# Shaping a minibinder against a DUF3885 protein

The target is a DUF3885 domain-containing protein from Gammaproteobacteria. Its binding site combines aromatic and aliphatic side chains on strands, a histidine-bearing helical patch, and loops rich in charge.

Target sequence, possibly one domain of the protein: MIKDLAKFWEREFDNLPPKAHNLKHKFTDRWVRFHSLPDSKRYPENEQEYLEVIHRHNVVLHELVGNSNLLVVLPEYSESKEPTKPESKLAAIFPTTEPWCSLEQHEEDDDYELYWHLHVSEVNFTGSELNSLFRLVANDEARNIMIISPSKIVVFHPYDGGADMVLASTKQRDHLKEKHKEWLSSHPDGF

Starting binder, 64 residues with three helices: MVLRQLGVDKDDILGDIDSDDYSDLKRRALEKLEKLMGDSPLYGEARIAVRVDVEEYYEDKRRF

This is the structural model for those sequences.
């Protein structure tokens, strides 16, 4: 799993640090953002709104990857150079993970080093297996999540307010963008 | 650890900062956090959470 992921990432994503929010700068013509709720509302306030967030994420993700095995990248943030396990709420959903890589976030004015330890779980996706994860993300209780389909060359990044994704081609991105144009932002840059 | 789990609204820390400079955004966010909960036993964990969130806010200019 991890060796194949590392080869995939080097080949398709130029071995960039695996931070979902940075991918748009290199893959701008393959990138799109959809918002999770009408009128760009950020946080669900009732169960019906949670179901809408989950619906929009699952519809888009299933359209892109079908019934397939996905890799879920789960961060652990710490001051320790050694990875342990994902944060507790993520570990409860994904009890079996493998460490992939660690990123150092250190600026000259910081008091201490900060590590992003990225862990990976495999999920057999058929359209609903990520719902508990999507609820955590919608509540801002999990962040920097990446869901990867190596076979489809798709990265899907849900966040609190929407989802960013990088698709295999500009043509695929344009098609998806038009199909779900009602979920796009009115922002000039698509944010 | 995320700010929500520590009882902190991310928008109270990051939402009002209008800065195009990463170091300035980070400094001002950490100053607001210290005023909010600098005496809390959770302050150390909250500082980690803010540093992670600042990078995301800076890259995406997320204002919500």
């Amino acid at each position: 799993m991890i060796k194949d992921l590392a080869k995939f990432w080097e080949r398709e994503f130029d071995n960039l640090p695996p931070k979902a929010h940075n991918l748009k700068h290199k893959f701008t013509d393959r990138w799109v953002r959809f918002h999770s709720l009408p009128d760009s509302k950020r946080y669900p306030e009732n169960e019906q709104e949670y179901l809408e967030v989950i619906h929009r994420h699952n519809v888009v993700l299933h359209e892109l990857v079908g019934n397939s095995n996905l890799l879920v990248v789960l961060p652990e943030y710490s001051e320790s150079k050694e990875p342990t396990k994902p944060e507790s709420k993520l570990a409860a959903i994904f009890p079996t993970t493998e460490p992939w890589c660690s990123l150092e976030q250190h600026e000259e004015d910081d008091d201490y080093e900060l590590y992003w330890h990225l862990h990976v779980s495999e999920v057999n996706f058929t359209g609903s297996e990520l719902n508990s994860l999507f609820r955590l993300v919608a509540n801002d209780e999990a962040r920097n999540i990446m869901i990867i389909s190596p076979s489809k060359i798709v990265v899907f990044h849900p966040y609190d307010g929407g989802a960013d994704m990088v698709l295999a081609s500009t043509k695929q991105r344009d098609h998806l963008k038009e199909k779900h144009k009602e979920w796009l932002s009115s922002h000039p840059d698509g944010f | 650890m995320v700010l929500r789990q520590l009882g902190v609204d991310k928008d109270d820390i990051l939402g009002d900062i209008d800065s195009d400079d990463y170091s300035d955004l980070k400094r001002r966010a950490l100053e607001k956090l210290e005023k909010l909960m600098g005496d809390s036993p959770l302050y150390g964990e909250a500082r980690i959470a803010v540093r992670v969130d600042v990078e995301e806010y800076y890259e995406d200019k997320r204002r919500f």

All structures and effects here come from a structural model and are plausible predictions that no experiment has checked. Each variant makes one mutation in the parent, the best design so far.

## The chain ends and the histidine patch

The binder's last residue, F64, only grazes target R42. What does F64→V do?

Result: Predicted affinity is about the same, and the parent stays. Valine rests against target H35 and S40, with no evident net benefit.

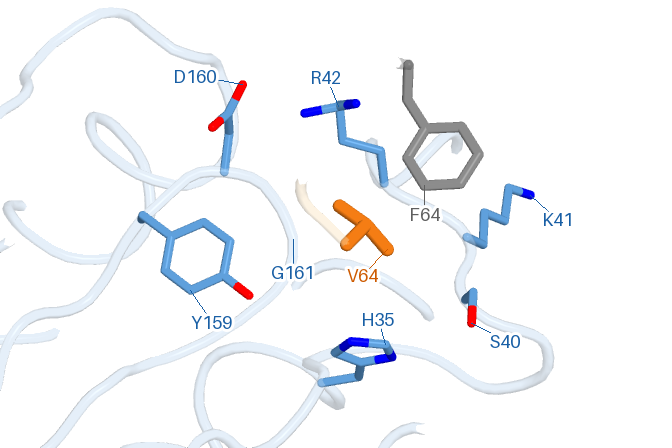
F64→V near target H35, S40 and R42, with the old binder overlaid on the new pose, the old side chain gray, the new one orange and target residues blue. In every panel, a dashed line is a polar contact in that particular model; the text counts only contacts that most of the models share.

At the binder's other end, V2 lies against target E141 and R143. Does the extra carbon of V2→I matter?

Result: There is no real change in predicted affinity, so valine remains. Isoleucine makes no lasting target contact, suggesting that packing here contributes little.

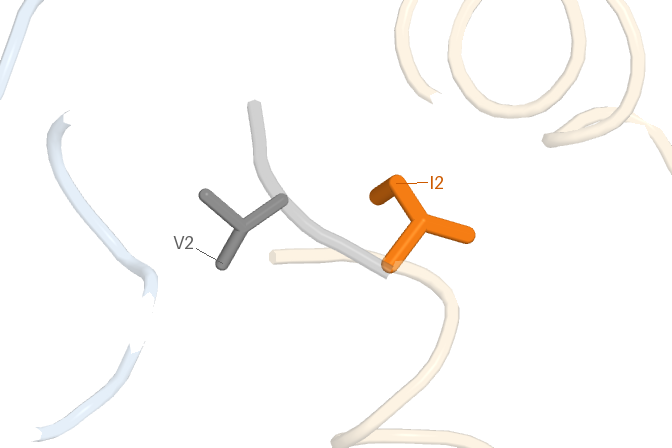
V2→I, with the old binder overlaid on the new pose and no target residue near enough to draw.

Binder E59 touches target H21 and hydrogen-bonds to H25 and, through its backbone, K24. How does E59→F fare?

Result: Predicted affinity holds level, and the parent is kept. The phenylalanine backbone bonds to target K24 and H25, so the carboxylate appears replaceable.

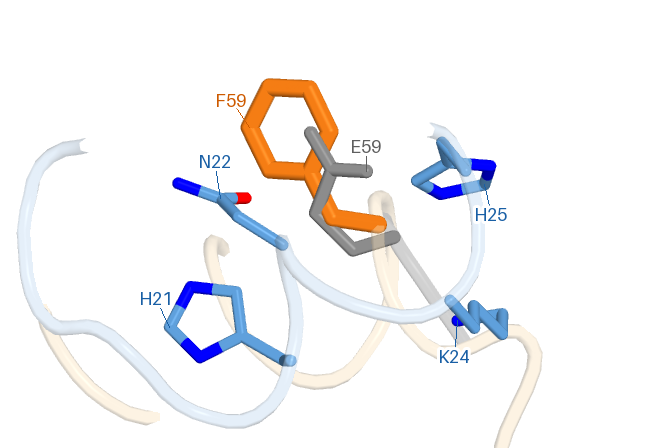
E59→F beside target H21, N22, K24 and H25.

Back at the tail, where binder F64 brushes target R42, what about a polar ring, F64→H?

Result: Predicted affinity again hardly moves, and F64 stays. Histidine finds no stable partner, and this position seems fairly indifferent to its side chain.

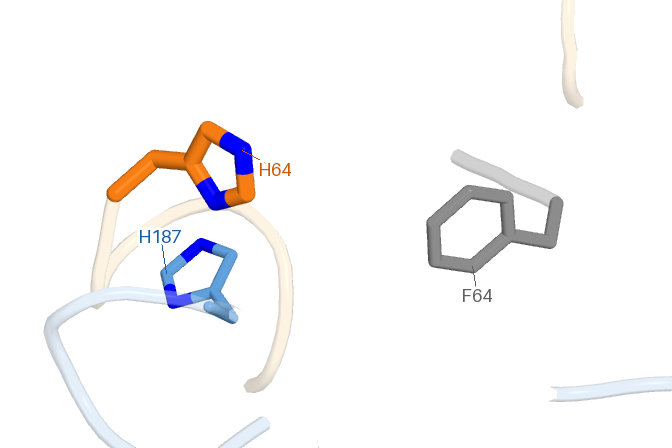
F64→H near target H187, with the old binder overlaid on the new pose.

## Helix 1 and the start of helix 3

In helix 1, binder D11 forms a salt bridge with target R42. What happens when D11→F exchanges charge for an aromatic ring?

Result: Predicted affinity increases greatly, and this variant becomes the parent. F11 packs against target R42 and Y43, while binder R63 gains contacts with target R33 and R42. The ring probably buries more surface than aspartate, whose salt bridge must compete with water.

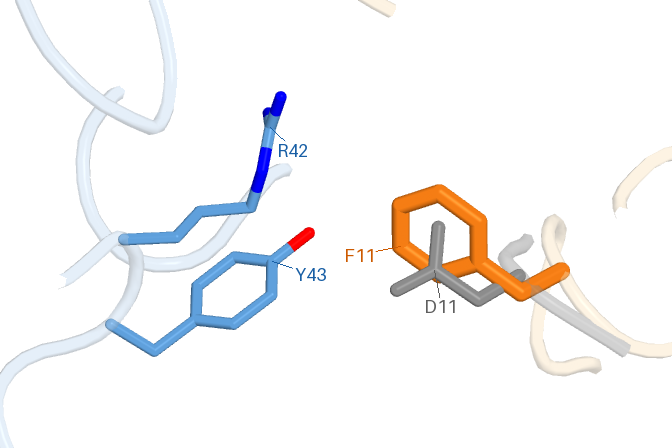
D11→F beside target R42 and Y43.

Binder G44, in helix 3, has no regular contact with the target. What follows from G44→R?

Result: Predicted affinity increases, and R44 joins F11 in the parent. The arginine forms a salt bridge with target E79, a likely source of the gain, though neighbouring contacts also shift. Replacing glycine may steady the helix too.

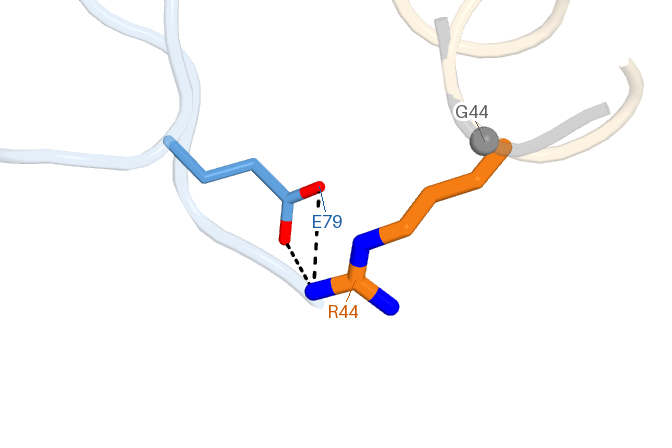
G44→R beside target E79.

## The body of helix 3 and the tail

Binder E55 pairs with target K19, leans on W116 and hydrogen-bonds to H21 and Q105. What does reversing its charge with E55→R do?

Result: Predicted affinity decreases, so E55 is retained. Arginine bridges to target E107 instead, and that single pairing apparently cannot replace the glutamate's network.

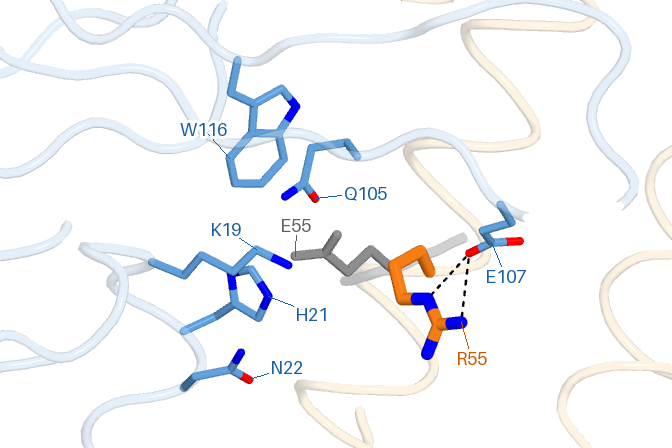
E55→R among target K19, H21, Q105, E107 and W116.

Binder R63 sits near the like charges of target R33 and R143. It also packs against R33 and Y159 and hydrogen-bonds to H157 and, by its backbone, R42. How does R63→E compare?

Result: A large decrease in predicted affinity leaves the parent in place. Glutamate keeps the backbone bond but contacts target H187 instead of R33, Y159 and H157. Arginine's packing and hydrogen bonding seem to outweigh any repulsion.

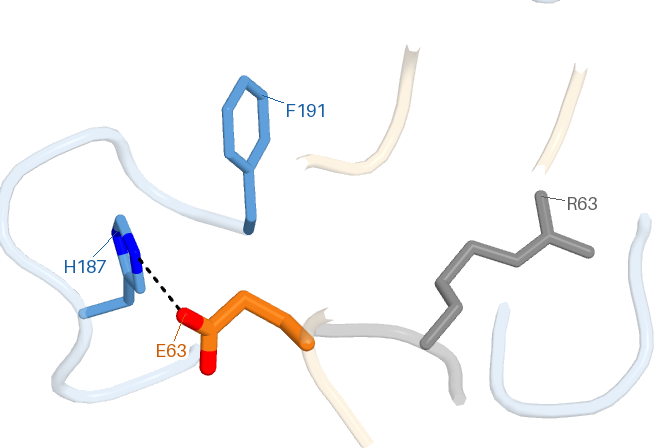
R63→E near target H187 and F191, with the old binder overlaid on the new pose.

Binder E56 touches target H21 and forms a salt bridge with R143. What if E56→Q keeps the shape but removes the charge?

Result: Predicted affinity decreases, and the mutation is dropped. Glutamine only skims target H21, R143 and nearby residues, which suggests that the charge holds this side chain in place.

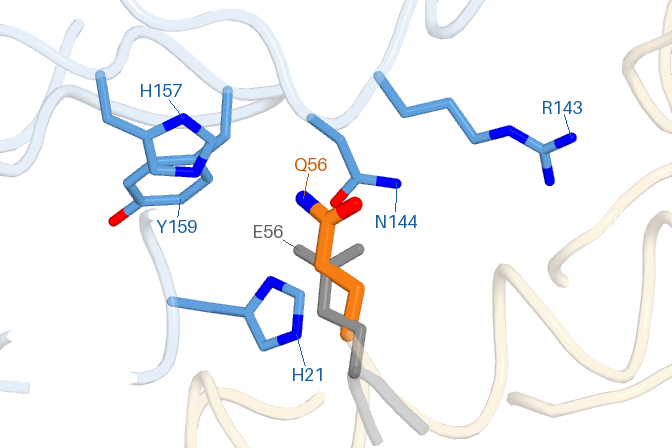
E56→Q among target H21, R143, N144, H157 and Y159.

Binder V52 nestles against target Y77 and W116. What comes of removing its side chain with V52→G?

Result: Predicted affinity is essentially unchanged, and the parent keeps valine. Glycine makes only glancing contact with target W116 and R143. Contacts gained elsewhere, including binder K26 with target E107, may compensate.

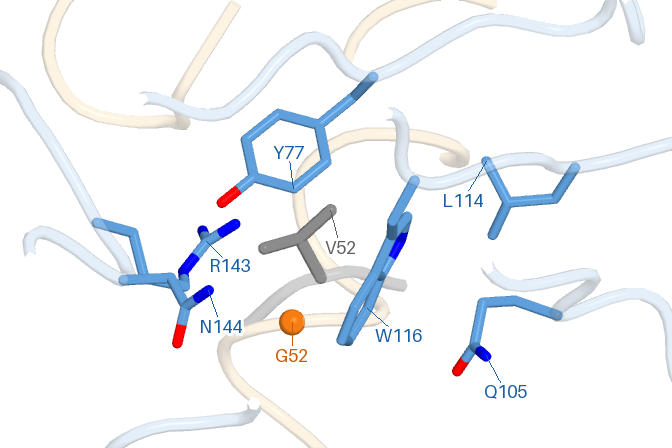
V52→G near target Y77, L114, W116 and R143.

Returning to binder E56, which contacts target H21 and R143, how is an aromatic ring received in E56→F?

Result: Predicted affinity decreases sharply, and E56 stays. The model cannot place this binder reliably, so its contacts are unknown. Ring bulk may add a penalty to the loss of charge.

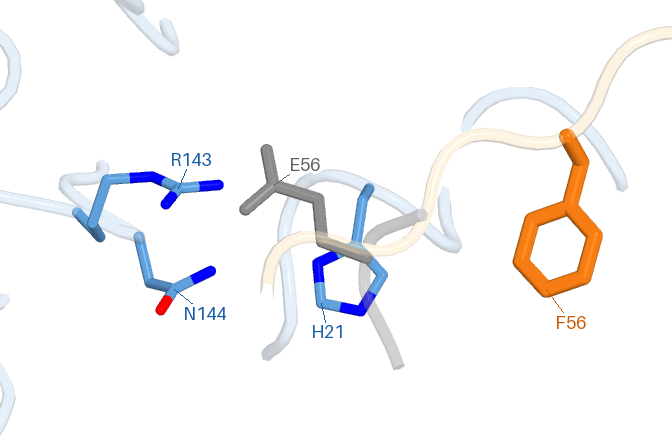
E56→F overlaid on the parent's pose, near target H21, R143 and N144.

## The N-terminal loop and the helical faces

Binder R4 hydrogen-bonds to the backbone of target N139 and lies against D140. What is the effect of R4→M?

Result: There is a decrease in predicted affinity, so R4 remains. Methionine still touches target D140, but it lacks the hydrogen bond and the positive charge that probably suit this acidic stretch.

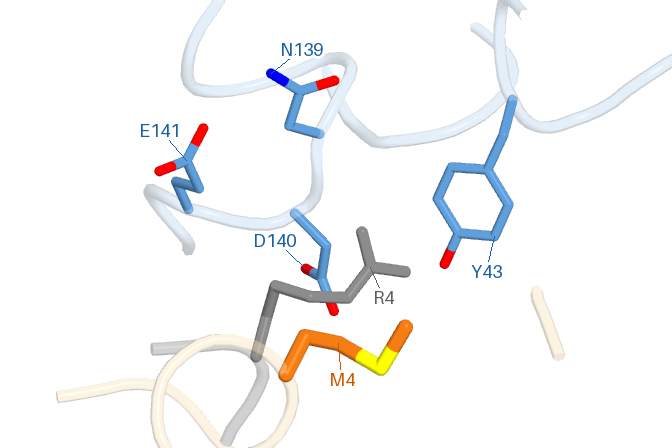
R4→M beside target Y43, N139, D140 and E141.

Binder I48 fits against target Y77, E79 and L114. How does the interface respond to I48→D?

Result: Predicted affinity decreases steeply, and the parent stands. No dependable binding arrangement emerges. A likely cause is placing a carboxylate against nonpolar surface and beside the target's negative E79.

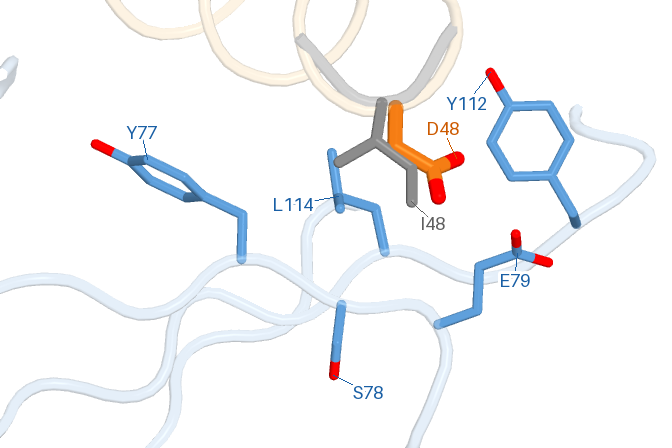
I48→D overlaid on the parent's pose, near target Y77, E79 and L114.

Binder E59 still meets target H21, K24 and H25. What does a branched hydrophobic residue do there, in E59→L?

Result: The variant shows a large decrease in predicted affinity and is set aside. Leucine touches target H21 and N22 and makes backbone bonds to K24 and H25. Phenylalanine also removes the charge yet is tolerated, and the local contacts do not explain the difference.

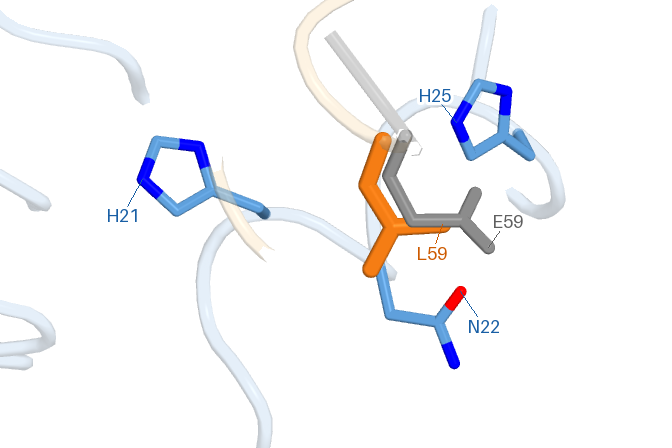
E59→L beside target H21, N22 and H25.

In the current parent, binder F11 rests on target R42. What happens with a neutral polar side chain, F11→Q?

Result: Predicted affinity decreases, so F11 is carried forward. Glutamine holds no consistent target contact, suggesting that phenylalanine's advantage over aspartate involves packing and goes beyond removing a charge.

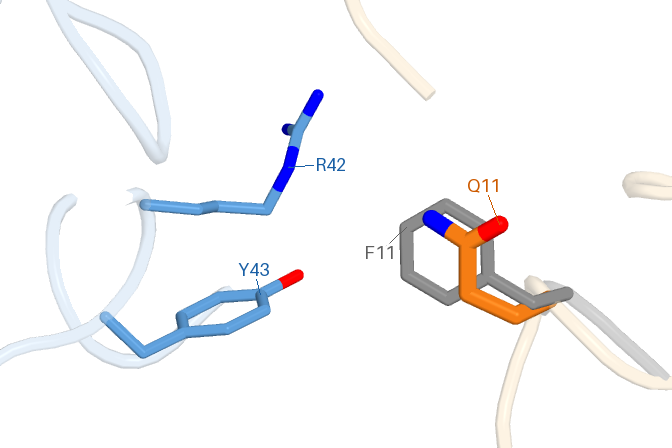
F11→Q beside target R42 and Y43.

Binder E55 engages target K19, H21, Q105 and W116. How does the shorter, uncharged side chain of E55→N perform?

Result: Predicted affinity decreases, and the parent is unchanged. Asparagine hydrogen-bonds to target K19 and touches Q105, but loses the salt bridge and the H21 and W116 contacts. Taken with E55→R, this points to a preference for negative charge and perhaps glutamate's reach.

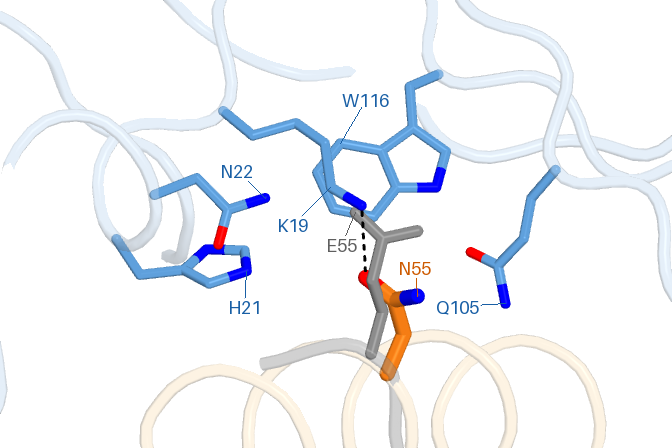
E55→N among target K19, H21, Q105 and W116.

## The whole interface

The best design carries D11→F and G44→R. Its predicted affinity is far above that of the start, and its interface is modelled with confidence.

Final sequence: MVLRQLGVDKFDILGDIDSDDYSDLKRRALEKLEKLMGDSPLYREARIAVRVDVEEYYEDKRRF

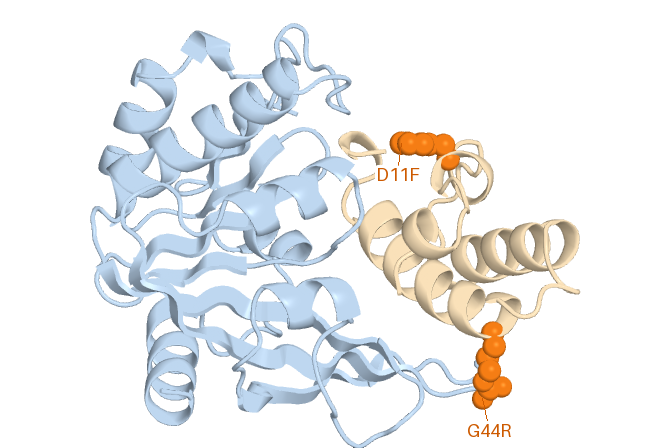
The final complex, with the target pale blue, the binder pale orange and the side chains that differ from the start as orange spheres.

The predictions favor a binder anchored along helix 3. They call for a hydrophobic side chain at binder position 48 against target Y77 and L114, glutamates at 55 and 56 facing target K19 and R143, and arginine at 44 reaching target E79. Binder R51 and D53 also contact the target, but no variant tests them.

Outside that helix, they favor an aromatic ring at binder position 11 against target R42, arginine at 4 beside target N139 and D140, and arginine at 63 against target R33, H157 and Y159, despite the nearby positive charge. Binder positions 2, 52 and 64 tolerate the mutations tried, while 59 accepts glutamate or phenylalanine.

The changes to avoid in the binder, by these predictions, are an acid at 48 or 63, leucine at 59, aspartate or glutamine at 11, and loss of the existing charge at 4, 55 or 56.